The target is a helix-turn-helix DNA binding domain protein.

Target sequence: MSDTARHPSTQHLLDLFEYEHLPEPLQAVSMPFSTLAHALADQLGDGVEMTVGLRKLLESKDAMVRHAVIQRRARGASE

Starting antibody Fv, numbered sequentially along each chain: VH: EVQLVESGGGLVQPGGSLRLSCAASGFTLRKHFIHWVRQAPGKGLEWVAVVNRLLDQENYADSVKGRFTISADTSKNTAYLQMNSLRAEDTAVYYCSRHGSGSRNYMDYWGQGTLVTVSS VL: DIQMTQSPSSLSASVGDRVTITCRASQDTLGVYAWYQQKPGKAPKLLIYSASILQSGVPSRFSGSRSGTDFTLTISSLQPEDFATYYCQQLNLLRLGSTFGQGTKVEIK

Modelled complex:
């Protein structure tokens, strides 16, 4: 691995955007966040503000996935 | 084991039509971006089109927009490229390939290609 | 949209040589970058993704780097199996499109 590999803290955060374990409707919600996170890390590189930015994006992803879960529970309860 | 197998290539006259198939095995096609990439004899790679059925997204290179239609039948785990109004410059080996899981993967698996020849 | 300008178009080299191939994106847009190896009669094979990360199974003599819109593939010590054509690629994540460089053929000197 070359010295140009990502910093471990950046890679750790990127790993938290994995979505393949989720049910497909939630994968569809989560996947765009993973796409954006990886693109920004590639474009801007490592740094303190990259870590902060990825953390905030992860929080946004978690909220949107949670919202989708709540919606699915409401539909299942009415059915 | 992940595999992609293209079929449907052949000889066609200018203005004609042809439908290519990309049969996938070892993974669920619906969850991936499936691309068509072509290579004219002795030339480089040219991206043609992409489809993802999970996100209901598709897009085309400007050179084929309006003439080609990419699609997928998830029940058959197969993607298609419908090629209409074919021109001599469409002569190429056509590869299908996939984005791996998630946005970190690029075209990690490719088929062996199918040859399309457009000539009189 | 994005053009990927790759150079050189070909080069001749000997086993053991250090080989460098460059690629320049016409615009600095949101996208991800990769390098592929293609041997005659075969489909391309992914070498490097995210500009600098080696695909599993790729020898450590391959490396990639990025500086702005400039991308470099380096083979530190060329081996007989490395004589092939190499392509850079940009995947545009906003429009879901892709562009390849013109290719660099690495030949035996």

Every outcome here rests on a predicted score for the interface, and the structures too are computed rather than measured.

## Mutant 1

Q: What follows from changing heavy Leu54 to Asn and heavy Leu55 to Ile?

A: Predicted binding is weaker, so the starting design stays. Heavy Leu54 originally lies against target Glu24, Gln27 and Ala28, and heavy Leu55 against target Ala28 and Met31. The mutant cannot be placed reliably, so disturbed packing is only a possible cause.

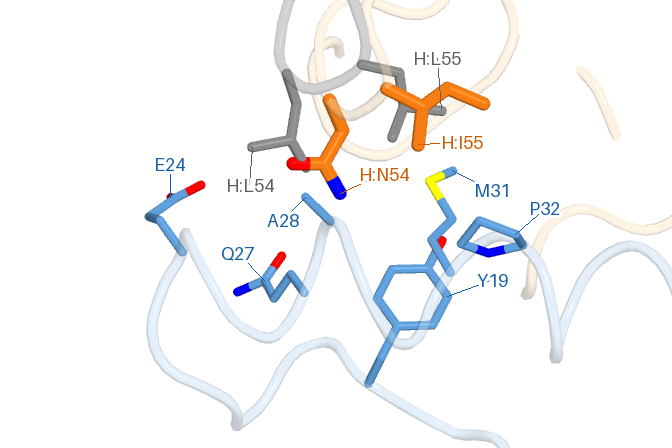
Heavy Leu54 to Asn and Leu55 to Ile near target Ala28 and Met31, with old side chains gray, new ones orange and target residues blue. In every panel, a dashed line is a polar contact in that particular model; the description keeps to bonds found in a majority of the models.

## Mutant 2

Q: How does heavy Ser101 to Gly fare?

A: It is superior by the score and is carried forward. Either residue only grazes the target, but the heavy Gly102 backbone now hydrogen-bonds to target Thr35, and heavy Ser103 meets target His38. Glycine's flexibility may let the loop settle.

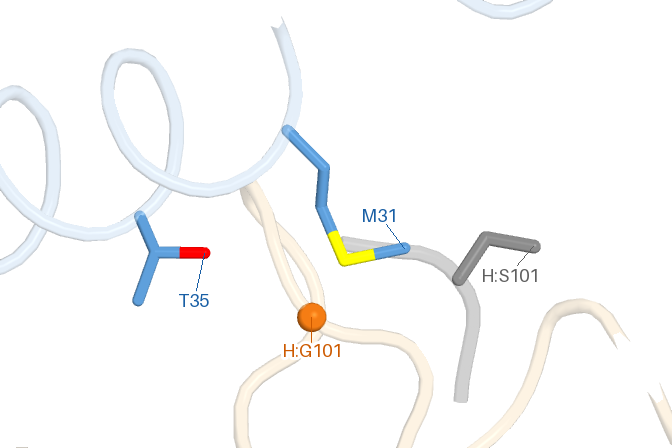
Heavy Ser101 to Gly near target Met31 and Thr35, with the old binder overlaid on the new pose.

## Mutant 3

Q: What about heavy Gly100 to Tyr with heavy Gly101 to Arg?

A: This is a far poorer predicted binder and is dropped. Both glycines lightly brush target Tyr19 and Met31. Bulky replacements may crowd the loop, though no trustworthy pose emerges to show it.

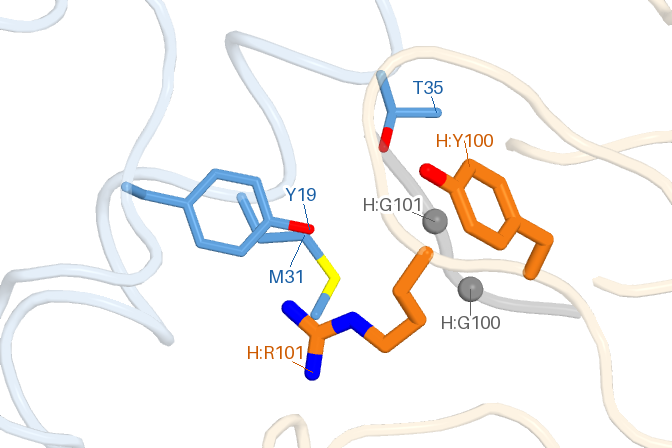
Heavy Gly100 to Tyr and Gly101 to Arg, overlaid on the earlier pose near target Tyr19, Met31 and Thr35.

## Mutant 4

Q: How do heavy Gly100 to Arg and light Ile53 to Arg perform?

A: Predicted binding is stronger, and both are kept. Where glycine made little contact, heavy Arg100 rests on target Tyr19, forms a salt bridge with Glu20 and hydrogen-bonds to Gln27. Light position 53, previously unengaged, pairs with target Asp42 and bonds to the Thr4 backbone, although near the target's positive Arg6. Either arginine could supply the gain.

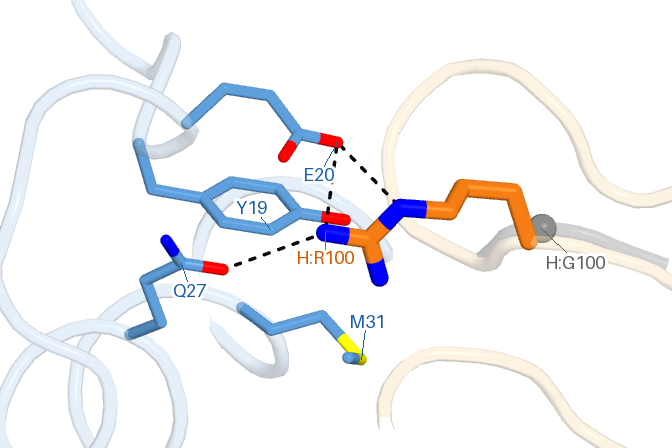
Heavy Gly100 to Arg near target Tyr19, Glu20 and Gln27.

## Mutant 5

Q: What does heavy Gly102 to Ser do?

A: It is predicted to be very damaging, so glycine stays. Serine keeps the backbone bond to target Thr35 and adds contact with Tyr19 and a hydrogen bond to Ser34, while heavy Leu54 loses target Glu24. These contacts do not readily explain so large a setback.

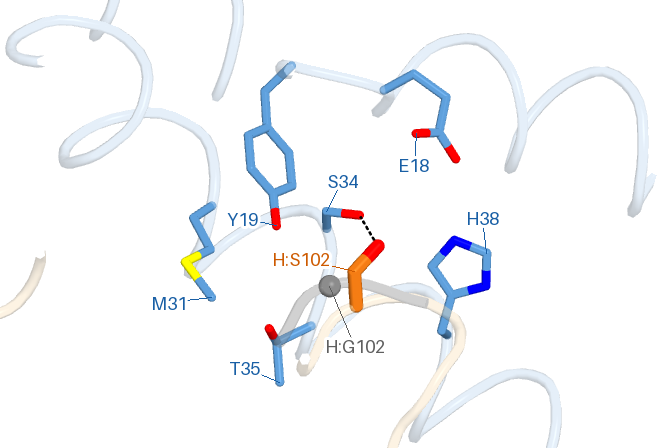
Heavy Gly102 to Ser near target Tyr19, Ser34 and Thr35.

## Mutant 6

Q: Where does heavy Leu54 to Phe with heavy Arg100 to Leu stand?

A: Far inferior by the score, the pair is discarded. Phenylalanine keeps leucine's partners and adds target Met31, but heavy Leu100 cannot make arginine's polar links to target Glu20 and Gln27. Heavy Lys31 bonds to that glutamine instead. Neither replacement can be blamed alone.

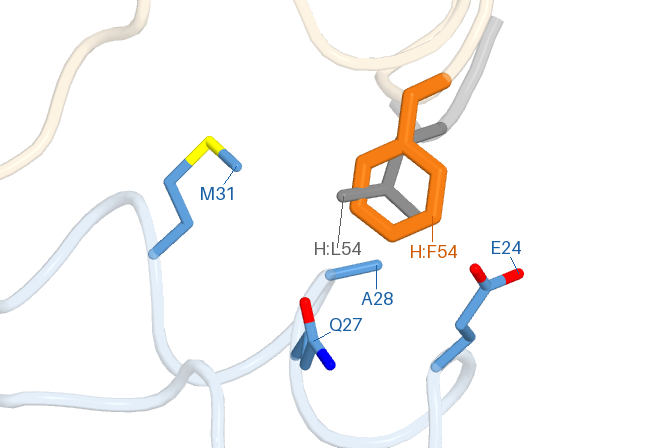
Heavy Leu54 to Phe near target Glu24, Gln27, Ala28 and Met31.

## Mutant 7

Q: What comes of heavy Arg100 to His plus heavy Gly102 to Met?

A: Predicted binding is much weaker, and neither is kept. Histidine holds none of arginine's contacts. Methionine lies against target Glu18, Tyr19 and Glu20 but lacks glycine's backbone bond to Thr35. Either loss may contribute.

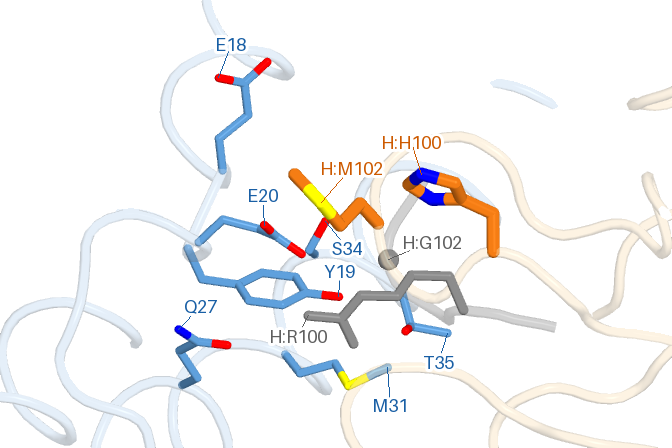
Heavy Arg100 to His and Gly102 to Met near target Glu18, Tyr19 and Glu20.

## Mutant 8

Q: How do heavy Gly101 to Pro and heavy Ser103 to Lys fare?

A: They give a much poorer predicted binder and are set aside. Proline adds a backbone bond to target Tyr19 and packing on Met31, while lysine keeps target His38 and forms a salt bridge with Glu18. Heavy Leu54 loses target Gln27. Loop stiffening might outweigh the added contacts.

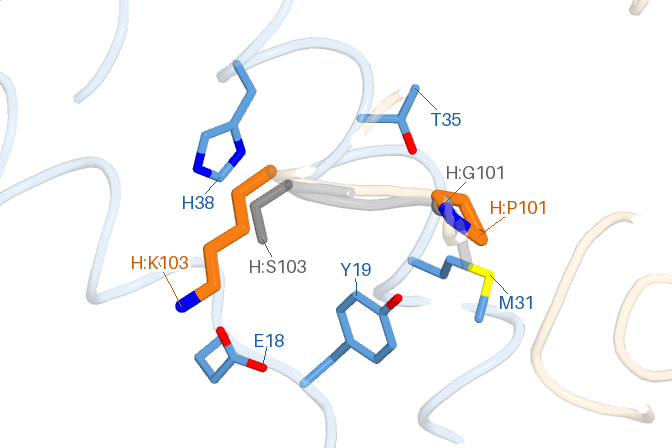
Heavy Gly101 to Pro and Ser103 to Lys near target Glu18, Tyr19 and His38.

## Mutant 9

Q: What is the effect of heavy His32 to Tyr with light Leu93 to Val?

A: The pair is predicted to be advantageous and joins the best design so far. Heavy position 32 has no lasting target contact either way, and valine meets target Thr35 as leucine did. Light Leu30 gains packing on target Leu40 and Gln43, while light Arg53 loses target Thr4. The benefit may be indirect.

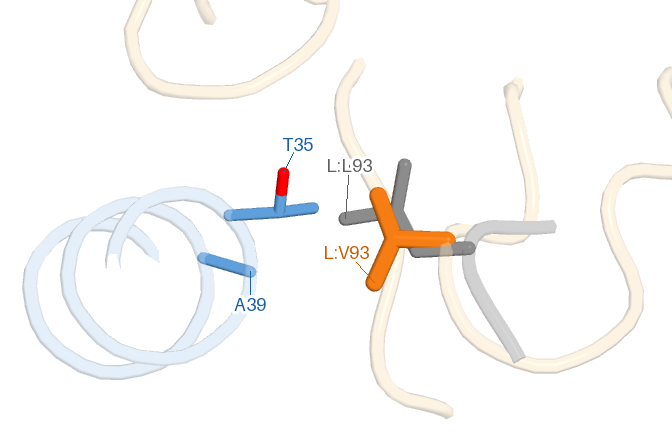
Light Leu93 to Val near target Thr35 and Ala39.

## Mutant 10

Q: What about heavy Leu55 to Phe and light Ser50 to Asn?

A: The mutant is inferior by the score and is dropped. Phenylalanine retains target Ala28 and Met31, and asparagine turns a faint contact with target Asp42 into a hydrogen bond. However, heavy Leu54 loses target Gln27 and Ala28, and heavy Lys31 loses target Glu24, perhaps displaced by the larger ring.

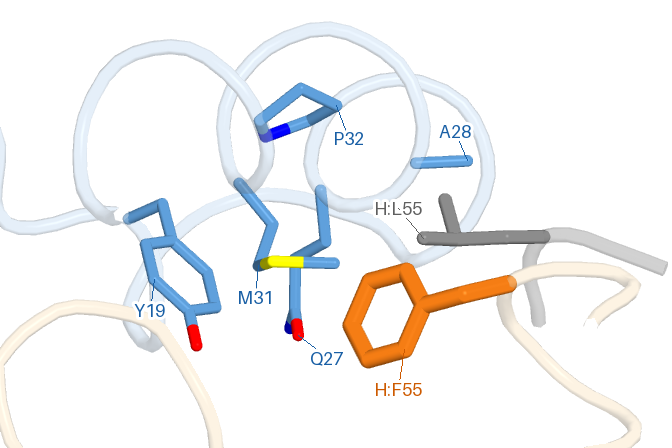
Heavy Leu55 to Phe near target Ala28 and Met31.

## Mutant 11

Q: How does heavy Leu54 to Val perform?

A: Predicted binding is far weaker, so leucine remains. Valine still meets target Glu24 and Ala28 but misses Gln27, and heavy Lys31 loses target Glu24. Despite new contacts elsewhere, the shorter, beta-branched side chain seems to fit this helix poorly.

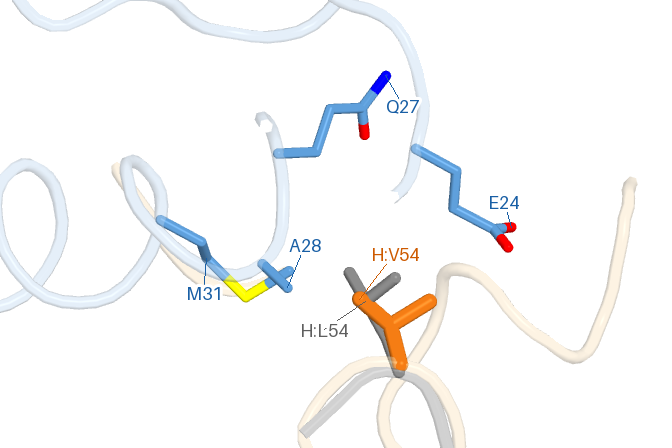
Heavy Leu54 to Val near target Glu24, Gln27 and Ala28.

## Mutant 12

Q: What happens with heavy Arg100 to Pro?

A: It is predicted to be tolerated, scoring about the same, and arginine stays. Proline only skims target Tyr19 and Met31, giving up the links to Glu20 and Gln27, and heavy Phe33 loses target Met31. The contacts leave this tolerance unexplained, but arginine's links appear dispensable.

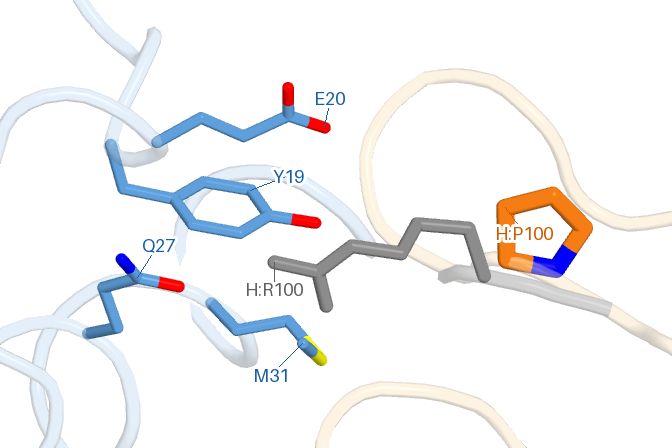
Heavy Arg100 to Pro near target Tyr19, Glu20 and Met31.

## Mutant 13

Q: What results from heavy Arg30 to Leu with heavy Gly101 to Asp?

A: A far poorer predicted binder results, and neither is kept. Leucine trades a salt bridge with target Glu24 for simple packing. Aspartate hydrogen-bonds to target Thr35, but heavy Gly102 loses its own bond there. Either trade could be costly.

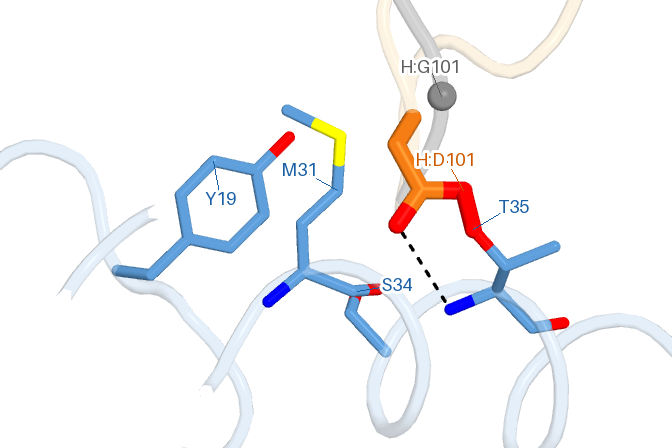
Heavy Gly101 to Asp near target Tyr19, Met31 and Thr35.

## Mutant 14

Q: How does heavy Gly102 to Leu compare with the best design so far?

A: It is far inferior by the score and is discarded. The backbone bond to target Thr35 disappears, and leucine scarcely reaches target His38. Since serine also fares badly while keeping that bond, the loop may need glycine's small size or backbone freedom.

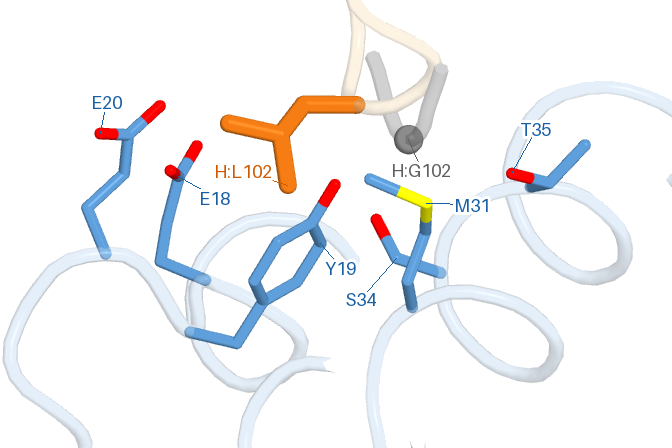
Heavy Gly102 to Leu near target Tyr19, Ser34 and Thr35.

## Mutant 15

Q: What does heavy Arg30 to Glu do?

A: The replacement is predicted to be damaging, so arginine stays. Its salt bridge with target Glu24 gives way to neighbouring negative charges, which probably repel. Heavy Lys31 takes over the bridge, apparently without fully compensating.

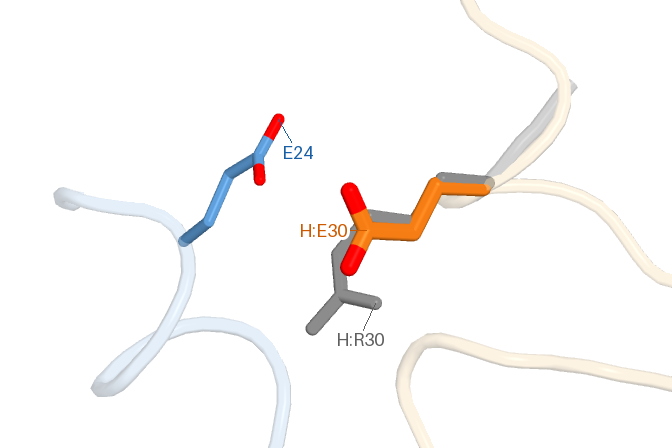
Heavy Arg30 to Glu near target Glu24.

## Mutant 16

Q: What follows from returning heavy Arg100 to Gly and light Arg53 to Ile?

A: Predicted binding is weaker, and both arginines remain. Neither restored residue engages the target steadily. Contacts with target Tyr19, Glu20 and Gln27 vanish, as does the like charge beside target Arg6. This supports the arginine pair without separating their roles.

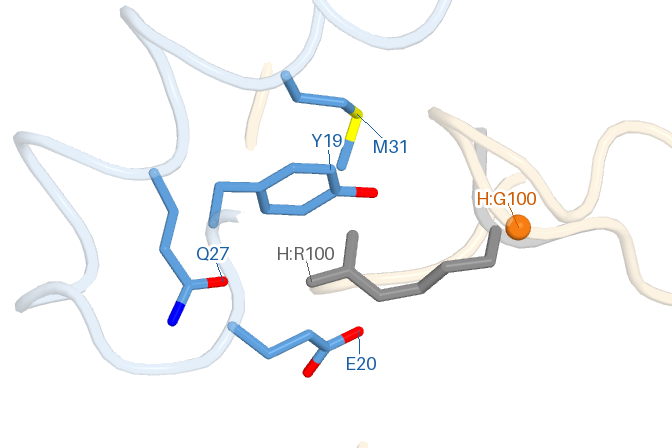
Heavy Arg100 to Gly near target Tyr19, Glu20 and Gln27.

## Mutant 17

Q: How do heavy Ser103 to Gly and light Val32 to Phe fare?

A: They make a better predicted binder and are carried forward. Glycine loosens its position's contact with target His38. Phenylalanine covers target Thr35, His38 and Ala39, where valine only brushed Ala39, and light Arg66 meets target Gln43. Glycine may make room for the ring, but neither is tested alone.

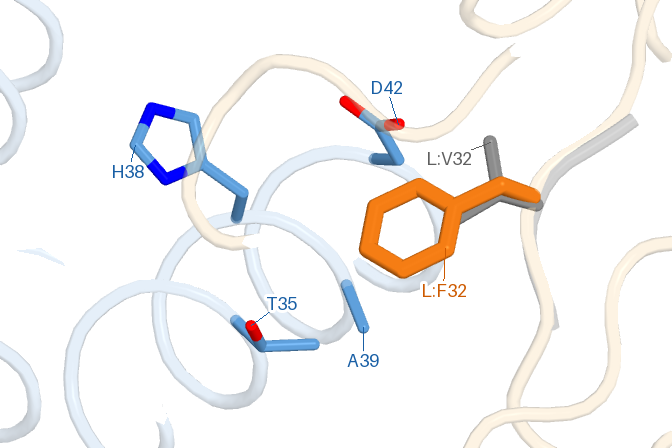
Light Val32 to Phe near target Thr35, His38 and Ala39.

## Mutant 18

Q: What comes of heavy Gly102 to Asp with light Arg53 to Tyr?

A: Predicted binding is much weaker, and both are dropped. Tyrosine replaces the like charge near target Arg6 with a hydrogen bond. Aspartate, however, loses the bond to target Thr35 and sits near the target's negative Glu20, while heavy Arg100 loses target Gln27. Removing glycine is again a plausible cause.

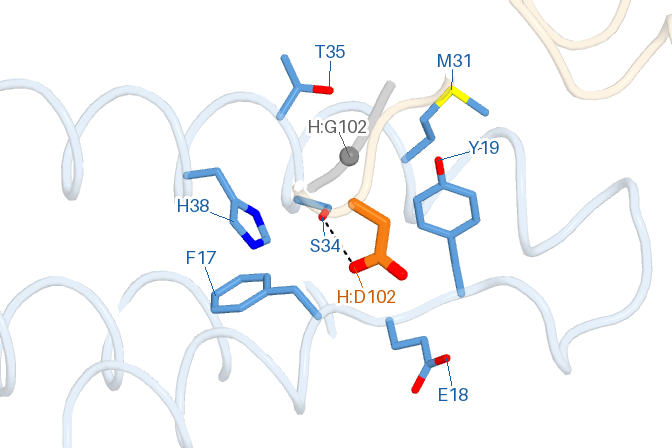
Heavy Gly102 to Asp near target Tyr19, Ser34 and Thr35.

## What the predictions favor

The overall best is mutant 17, a far better predicted binder than the start. It carries heavy Tyr32, Arg100, Gly101 and Gly103, with light Phe32, Arg53 and Val93.

Its sequence: VH: EVQLVESGGGLVQPGGSLRLSCAASGFTLRKYFIHWVRQAPGKGLEWVAVVNRLLDQENYADSVKGRFTISADTSKNTAYLQMNSLRAEDTAVYYCSRHRGGGRNYMDYWGQGTLVTVSS VL: DIQMTQSPSSLSASVGDRVTITCRASQDTLGFYAWYQQKPGKAPKLLIYSASRLQSGVPSRFSGSRSGTDFTLTISSLQPEDFATYYCQQLNVLRLGSTFGQGTKVEIK

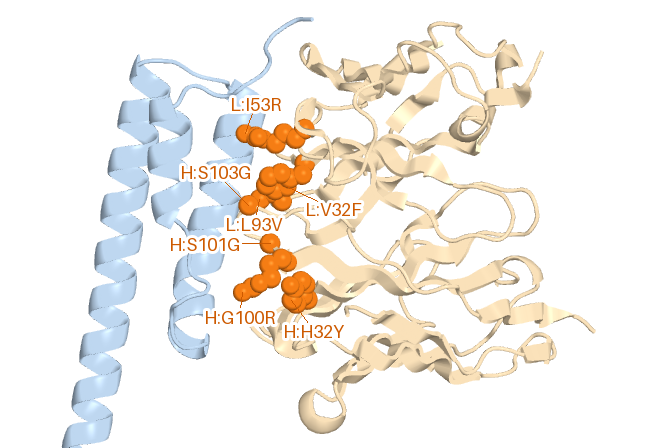
The whole final complex, with the target pale blue, the binder pale orange and side chains that differ from the start as orange spheres.

The predictions favor nonpolar side chains along the target's helical surface. Heavy Leu54, Leu55 and Phe33 cover the stretch from target Glu24 to Met31, while light Phe32 and Leu30 cover that from target Thr35 to Gln43. Between them, glycines at heavy 101 and 102 bring the backbone close enough to hydrogen-bond to target Tyr19 and Thr35.

A positive charge is favored at heavy 30, opposite target Glu24. Arginine also suits heavy 100, beside target Glu20, although proline does about as well. Light Ser50 and Asp28 add hydrogen bonds to target Asp42 and Gln43.

The predictions argue against replacing heavy Gly102, shortening heavy Leu54 to valine or putting a negative charge at heavy 30. Larger residues at heavy 55 and 101 also look unfavorable, though mostly in paired replacements. Extra contacts alone do not ensure stronger predicted binding.